Researcher: The target is a DUF2218 domain-containing protein from Pseudomonas: MFNCHADIAMTAPSRCLRRLCRHWSHKFQVRFDETSAHIPFDPAVCELLVIEGGLRATLQSPDRDELVELQAVVVDHLQRMAGEPLQVEWRE

The starting nanobody, numbered sequentially rather than by an antibody scheme, is: QVQLVETGGGLVQPGGSLRLSCTASGFTFSDYTMTWYRQAPGKQRELVAVISSAINYTNYTDSVRGRFTISRDNTKNMVYLQMNSLKPEDTAVYYCNVFLFNSWGQGTQVTVSS

Where does it sit?

Modeller: Mainly along the target's helical stretch from Asp65 to Arg80, where nonpolar side chains mingle with the acids Glu69 and Asp76. It also reaches the target's loop residues Phe28 and Trp90. Every structure and binding verdict here comes from computation, not experiment. Each mutant is built on and compared with the reference, the best design so far.

Researcher: What does Asn59His + Phe101Val do to the nanobody?

Modeller: It makes binding less likely, by the model. In CDR2, His59 rests on the target's Val68 as asparagine does, while in CDR3, Val101 only grazes the target's Lys27. The binder's Val50 loses the target's Ala72, but neither edit can be singled out. The start remains the reference.

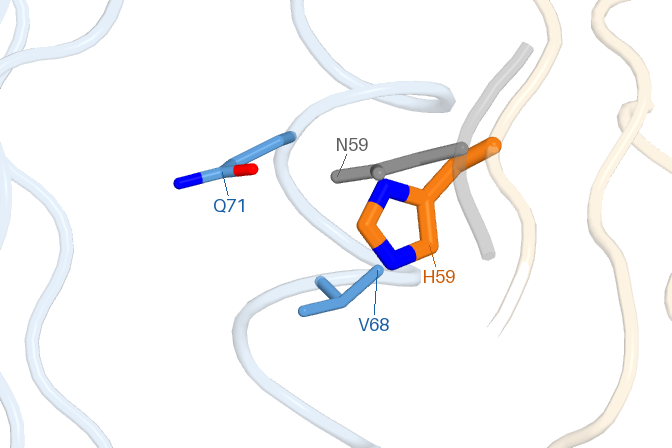
Asn59His beside the target's Val68 and Gln71, with the old side chain gray, the new one orange and target residues blue. Here and below, any dashes link polar atoms that lie close in one sampled model; some don't hold up in repeat predictions, and the text doesn't count them.

Researcher: And Ser53Ile + Phe101Leu?

Modeller: The model rates this mutant less likely to bind, so it is dropped. Ser53 in CDR2 hydrogen-bonds to the target's Asp76 through both backbone and side chain. Isoleucine keeps the backbone bond but puts hydrocarbon against the acid, a plausible cost. Position 101 makes no steady contact either way.

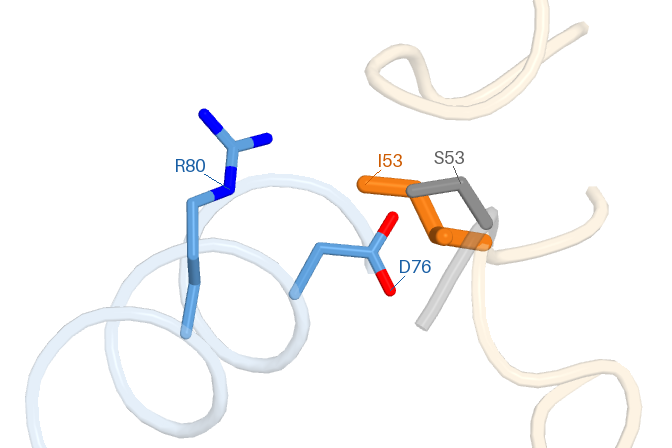
Ser53Ile with the target's Asp76 and Arg80.

Researcher: What about Tyr57Phe, in CDR2?

Modeller: Binding is predicted to be less likely, and tyrosine stays. The ring still lies on the target's Ala72, but trades Trp90 for Gln71. Only a hydroxyl is removed, which suggests that this group helps hold the ring toward the target's tryptophan.

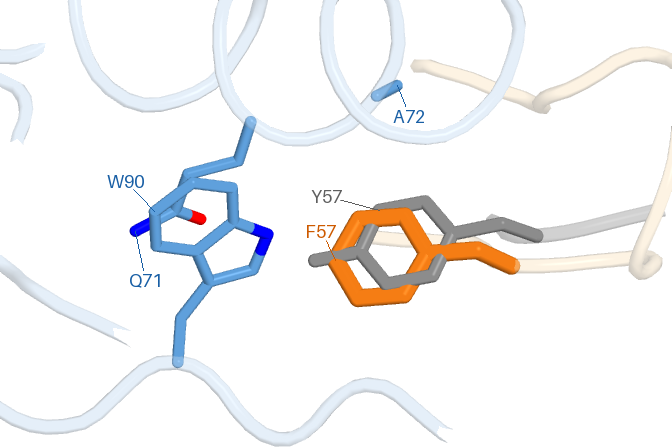
Tyr57Phe with the target's Gln71, Ala72 and Trp90.

Researcher: How does Asp31Glu + Ile55Gly fare?

Modeller: It is more likely to bind, by the model, and becomes the reference. Glu31 in CDR1 keeps a backbone hydrogen bond to the target's Arg80 but lacks the salt bridge. Gly55 in CDR2 gives up isoleucine's packing on the target's Val75 and Gln79, while the binder's Thr33 gains the target's Ala72. Glycine might let the loop settle, but the contacts don't explain the gain or assign the credit.

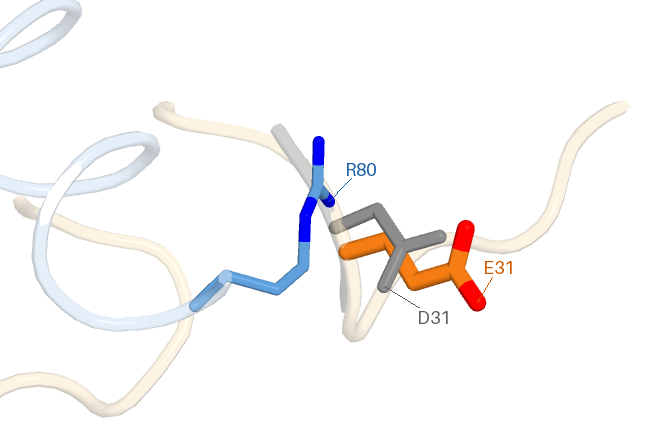
Asp31Glu with the target's Arg80.

Researcher: What happens with Asn59Tyr?

Modeller: The model makes it more likely to bind, so it is carried forward. Tyrosine covers the target's Val68, as asparagine does. Elsewhere, the binder's Glu31 forms a salt bridge with the target's Arg80 and its Asn97 hydrogen-bonds to the target's Glu69, though some packing on Ala72 and Glu69 goes. The benefit may be indirect.

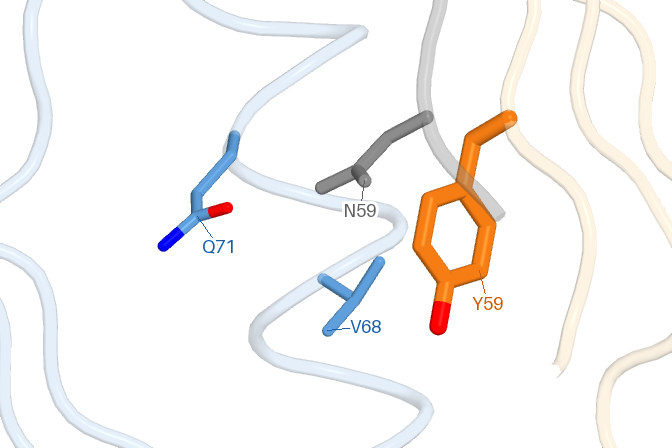
Asn59Tyr with the target's Val68 and Gln71.

Researcher: And Phe99Trp, in CDR3?

Modeller: That is less likely to bind, by the model, and is set aside. Phe99 nestles against the target's Phe41, Glu66, Glu69, Leu70 and Val73. Tryptophan leaves Glu66 and reaches Trp24 and Phe28, but the binder's Thr35 and Tyr37 stop packing on the target's Glu69. The larger ring may disturb the neighbouring fit.

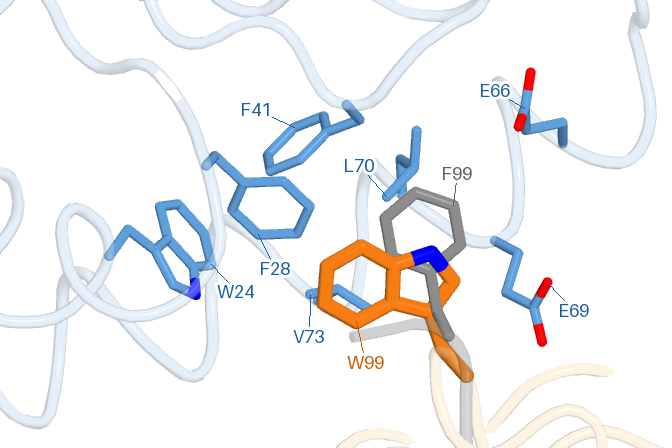
Phe99Trp among the target's Trp24, Phe28, Phe41, Glu69, Leu70 and Val73.

Researcher: What of Glu31Asp + Phe101Ile?

Modeller: Predicted binding becomes far less likely, so the reference holds. The shorter Asp31 still touches the target's Arg80, with a backbone hydrogen bond instead of a salt bridge. Ile101 merely brushes the target's Lys27, on which phenylalanine now rests. The binder's Leu100 gains a backbone bond to that lysine but leaves the target's His77. Either edit could be responsible.

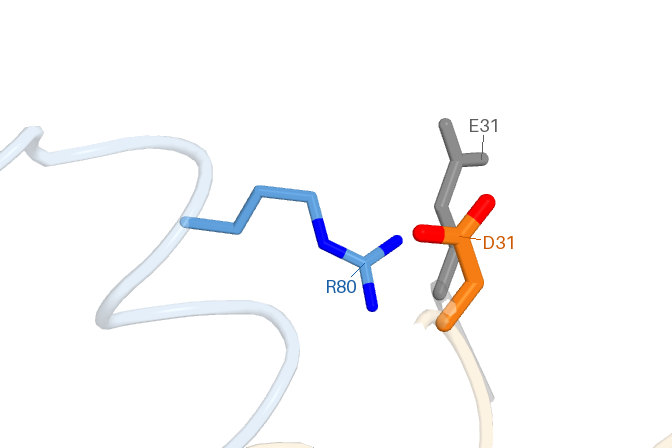
Glu31Asp with the target's Arg80.

Researcher: How about Thr33Val, in CDR1?

Modeller: This mutant is more likely to bind, by the model, and takes over as the reference. Threonine touches the target's Val73 and hydrogen-bonds to Asp76. Valine, similar in shape but with a methyl for the hydroxyl, packs across Ala72, Val73 and Asp76. Nonpolar coverage seems to suit this patch better, even though the binder's Glu31 loses its salt bridge.

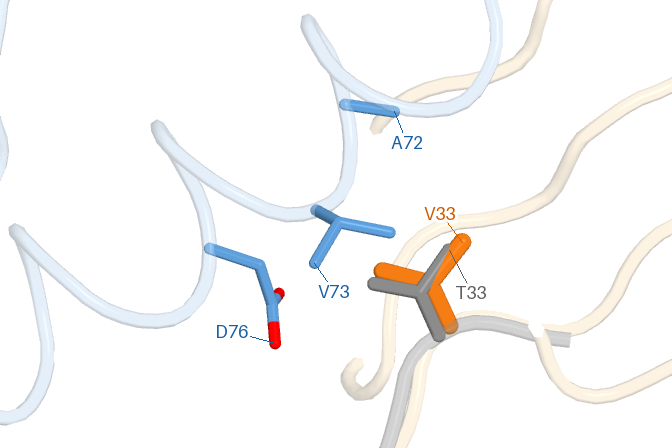
Thr33Val against the target's Ala72, Val73 and Asp76.

Researcher: And Glu31Asp + Phe99Trp on that background?

Modeller: The model judges it less likely to bind, and neither edit is kept. Position 31 retains its backbone bond to the target's Arg80. Trp99 again swaps the target's Glu66 for Phe28, while the binder's Leu100 moves off the target's Trp24, Phe41 and Val73 and onto Lys27. That fits crowding by tryptophan, though the aspartate may contribute.

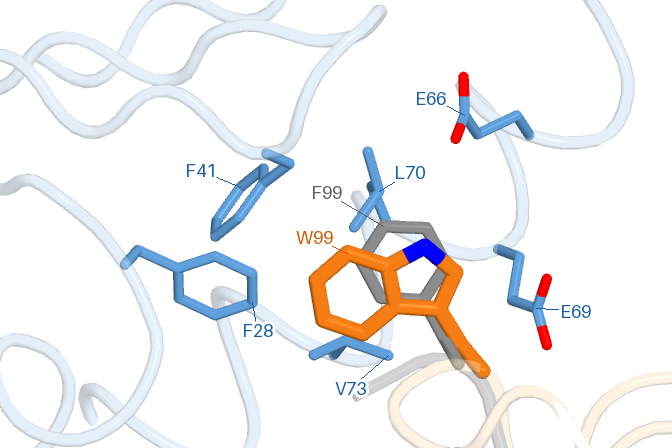
Phe99Trp with the target's Phe28, Phe41, Glu66, Glu69, Leu70 and Val73.

Researcher: What does Tyr32Trp do in CDR1?

Modeller: It leaves the nanobody less likely to bind, by the model, so Tyr32 stays. Tryptophan leans on the target's His77, which tyrosine hardly reaches, but the binder's framework Tyr37 loses its packing on the target's Glu69. A gain at the edge may cost a better fit in the middle.

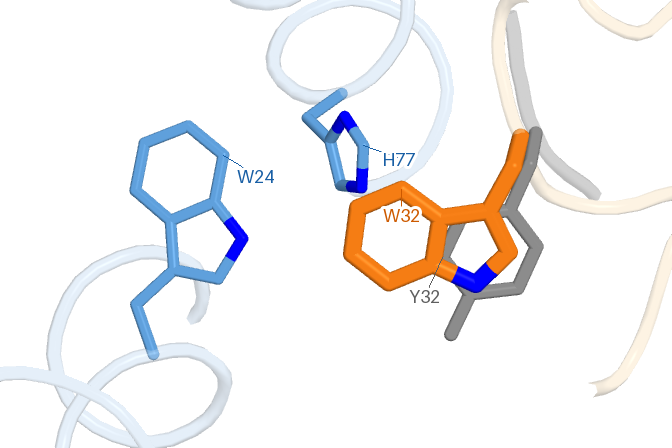
Tyr32Trp with the target's Trp24 and His77.

Researcher: And Thr35Arg + Tyr57Leu?

Modeller: Binding is far less likely, by the model, and the pair is discarded. No reliable bound arrangement emerges, so new contacts can't be read. In the reference, CDR1's Thr35 hydrogen-bonds to and packs on the target's Glu69, and Tyr57 lies on the target's Ala72. Arginine complements the acid's charge but may be too long, and losing the aromatic ring could also matter.

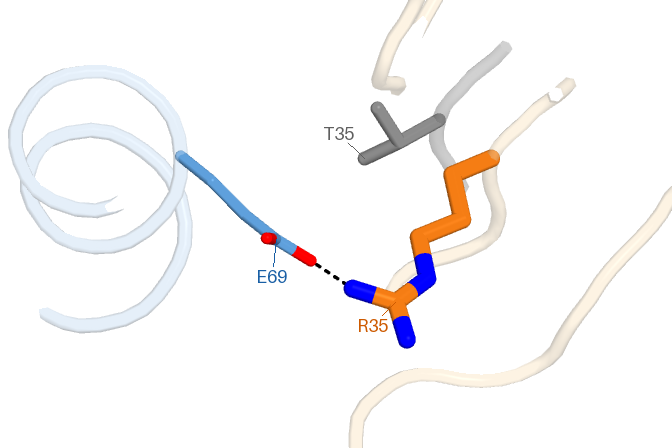
Thr35Arg with the target's Glu69.

Researcher: What about Glu31Gly?

Modeller: It is about as likely to bind, by the model, so the reference keeps Glu31. Glycine makes the same backbone hydrogen bond to the target's Arg80. The acidic side chain therefore seems dispensable in this background.

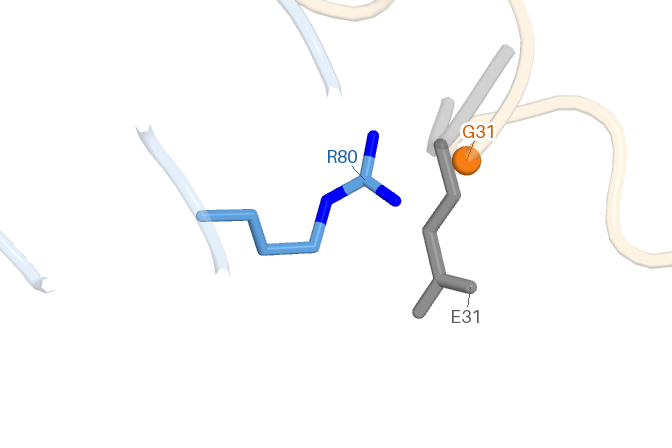
Glu31Gly with the target's Arg80.

Researcher: And Ser53Gly?

Modeller: The model finds this mutant far less likely to bind, and serine is retained. The backbone bond to the target's Asp76 survives, but the side-chain hydrogen bonds to Asp76 and Arg80 vanish. Together with the isoleucine mutant, this points to a need for the hydroxyl, although glycine may also loosen the loop.

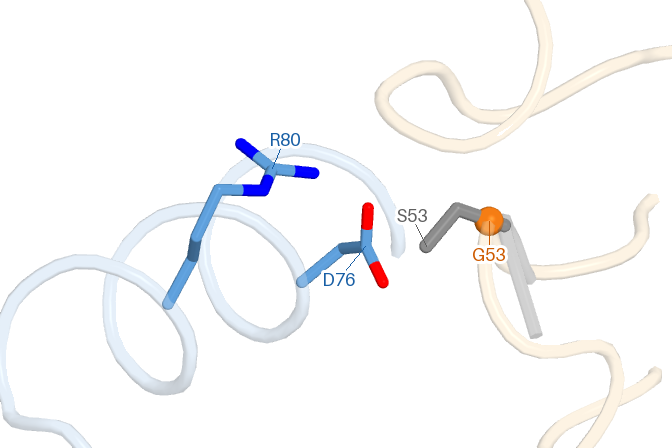
Ser53Gly with the target's Asp76 and Arg80.

Researcher: How does Ser52Val + Tyr59Asn come out?

Modeller: More likely to bind, by the model, making it the new reference. Ser52 in CDR2 scarcely meets the target's Asp76, whereas valine packs on both Ala72 and Asp76. The restored Asn59 keeps the target's Val68 and hydrogen-bonds to Gln71. The nanobody shifts, bringing its Leu47 onto the target's Glu69 and its Val50 onto Ala72, while CDR3 sheds some packing and its Glu46 nears the target's like-charged Asp65. Better helix coverage may explain the gain, but the credit can't be divided.

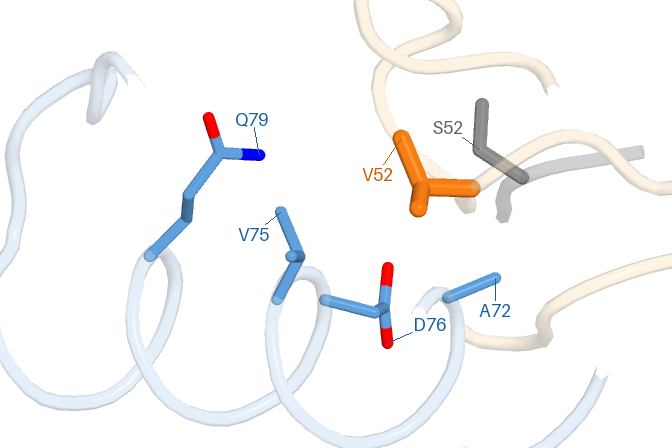
Ser52Val with the target's Ala72, Val75, Asp76 and Gln79.

Researcher: What about Val33Glu + Phe99Ser?

Modeller: Its modelled chance of binding is far lower, so both edits are dropped. Glu33 keeps the target's Val73 but leaves Ala72 and sets a negative charge beside Asp76. Ser99 loses phenylalanine's hold on the target's Glu69, Leu70 and Val73. Repulsion and lost packing are both plausible causes.

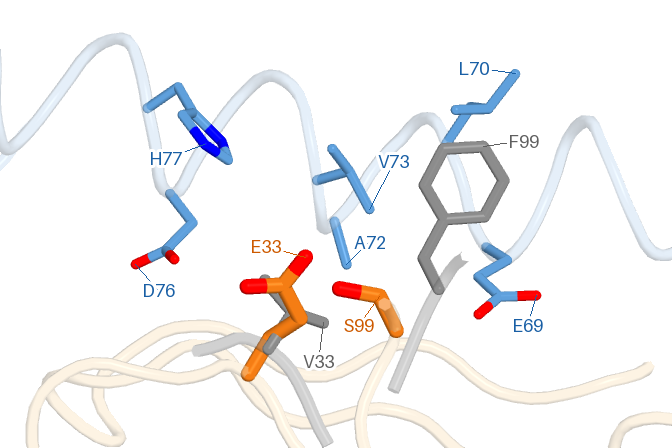
Val33Glu + Phe99Ser with the target's Glu69, Leu70, Ala72, Val73 and Asp76.

Researcher: And Thr35Asp + Val52Leu?

Modeller: By the model it is far less likely to bind, and the reference stands. There is no trustworthy pose to inspect. Aspartate would put an acid where Thr35 hydrogen-bonds to the target's Glu69, and leucine may be too large for valine's place against the target's Ala72 and Asp76. Both explanations are inferences.

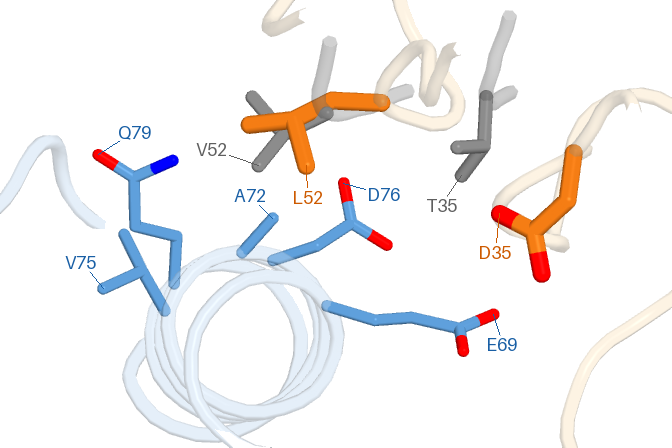
Val52Leu + Thr35Asp with the target's Glu69, Ala72 and Asp76.

Researcher: Which design is best overall?

Modeller: The one carrying Asp31Glu + Thr33Val + Ser52Val + Ile55Gly, with position 59 back at asparagine. It is far more likely to bind than the start, by the model, and its interface is confidently predicted. Its sequence is: QVQLVETGGGLVQPGGSLRLSCTASGFTFSEYVMTWYRQAPGKQRELVAVIVSAGNYTNYTDSVRGRFTISRDNTKNMVYLQMNSLKPEDTAVYYCNVFLFNSWGQGTQVTVSS

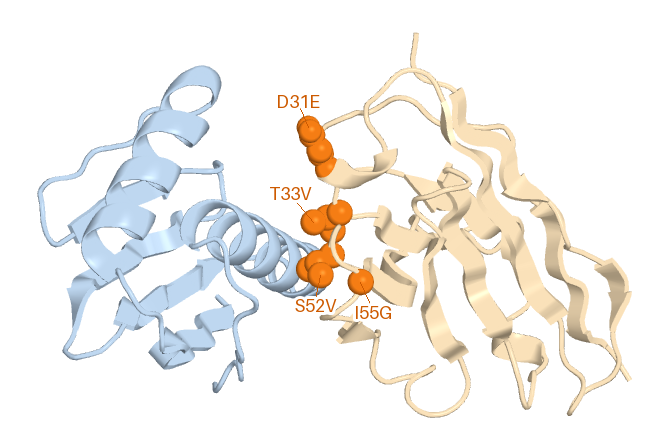
The final complex, with the target pale blue, the binder pale orange and side chains that differ from the start as orange spheres.

Researcher: So what does this target want from a binder?

Modeller: The predictions favor compact nonpolar side chains over the target's Ala72 and Val73, as with the binder's Val33 and probably Val52. They favor hydroxyls facing the target's acids: Ser53 at Asp76 and, on less direct evidence, Thr35 and Tyr37 at Glu69. The binder's Phe99 suits the target's Leu70 and Val73, and its Tyr57 lies across Ala72 and Val75, hydrogen-bonding to Trp90 in the final model. Its Leu47 and Leu100 add packing on the target's Val68 and Phe28, respectively. At the binder's position 31 the backbone bond seems sufficient, and the preference at 59 may depend on its neighbours.

The predictions discourage tryptophan at the binder's positions 32 and 99, and removing the hydroxyl at 53 or 57. From paired edits only, they also argue against charged residues at 33 or 35, especially acids facing the target's own.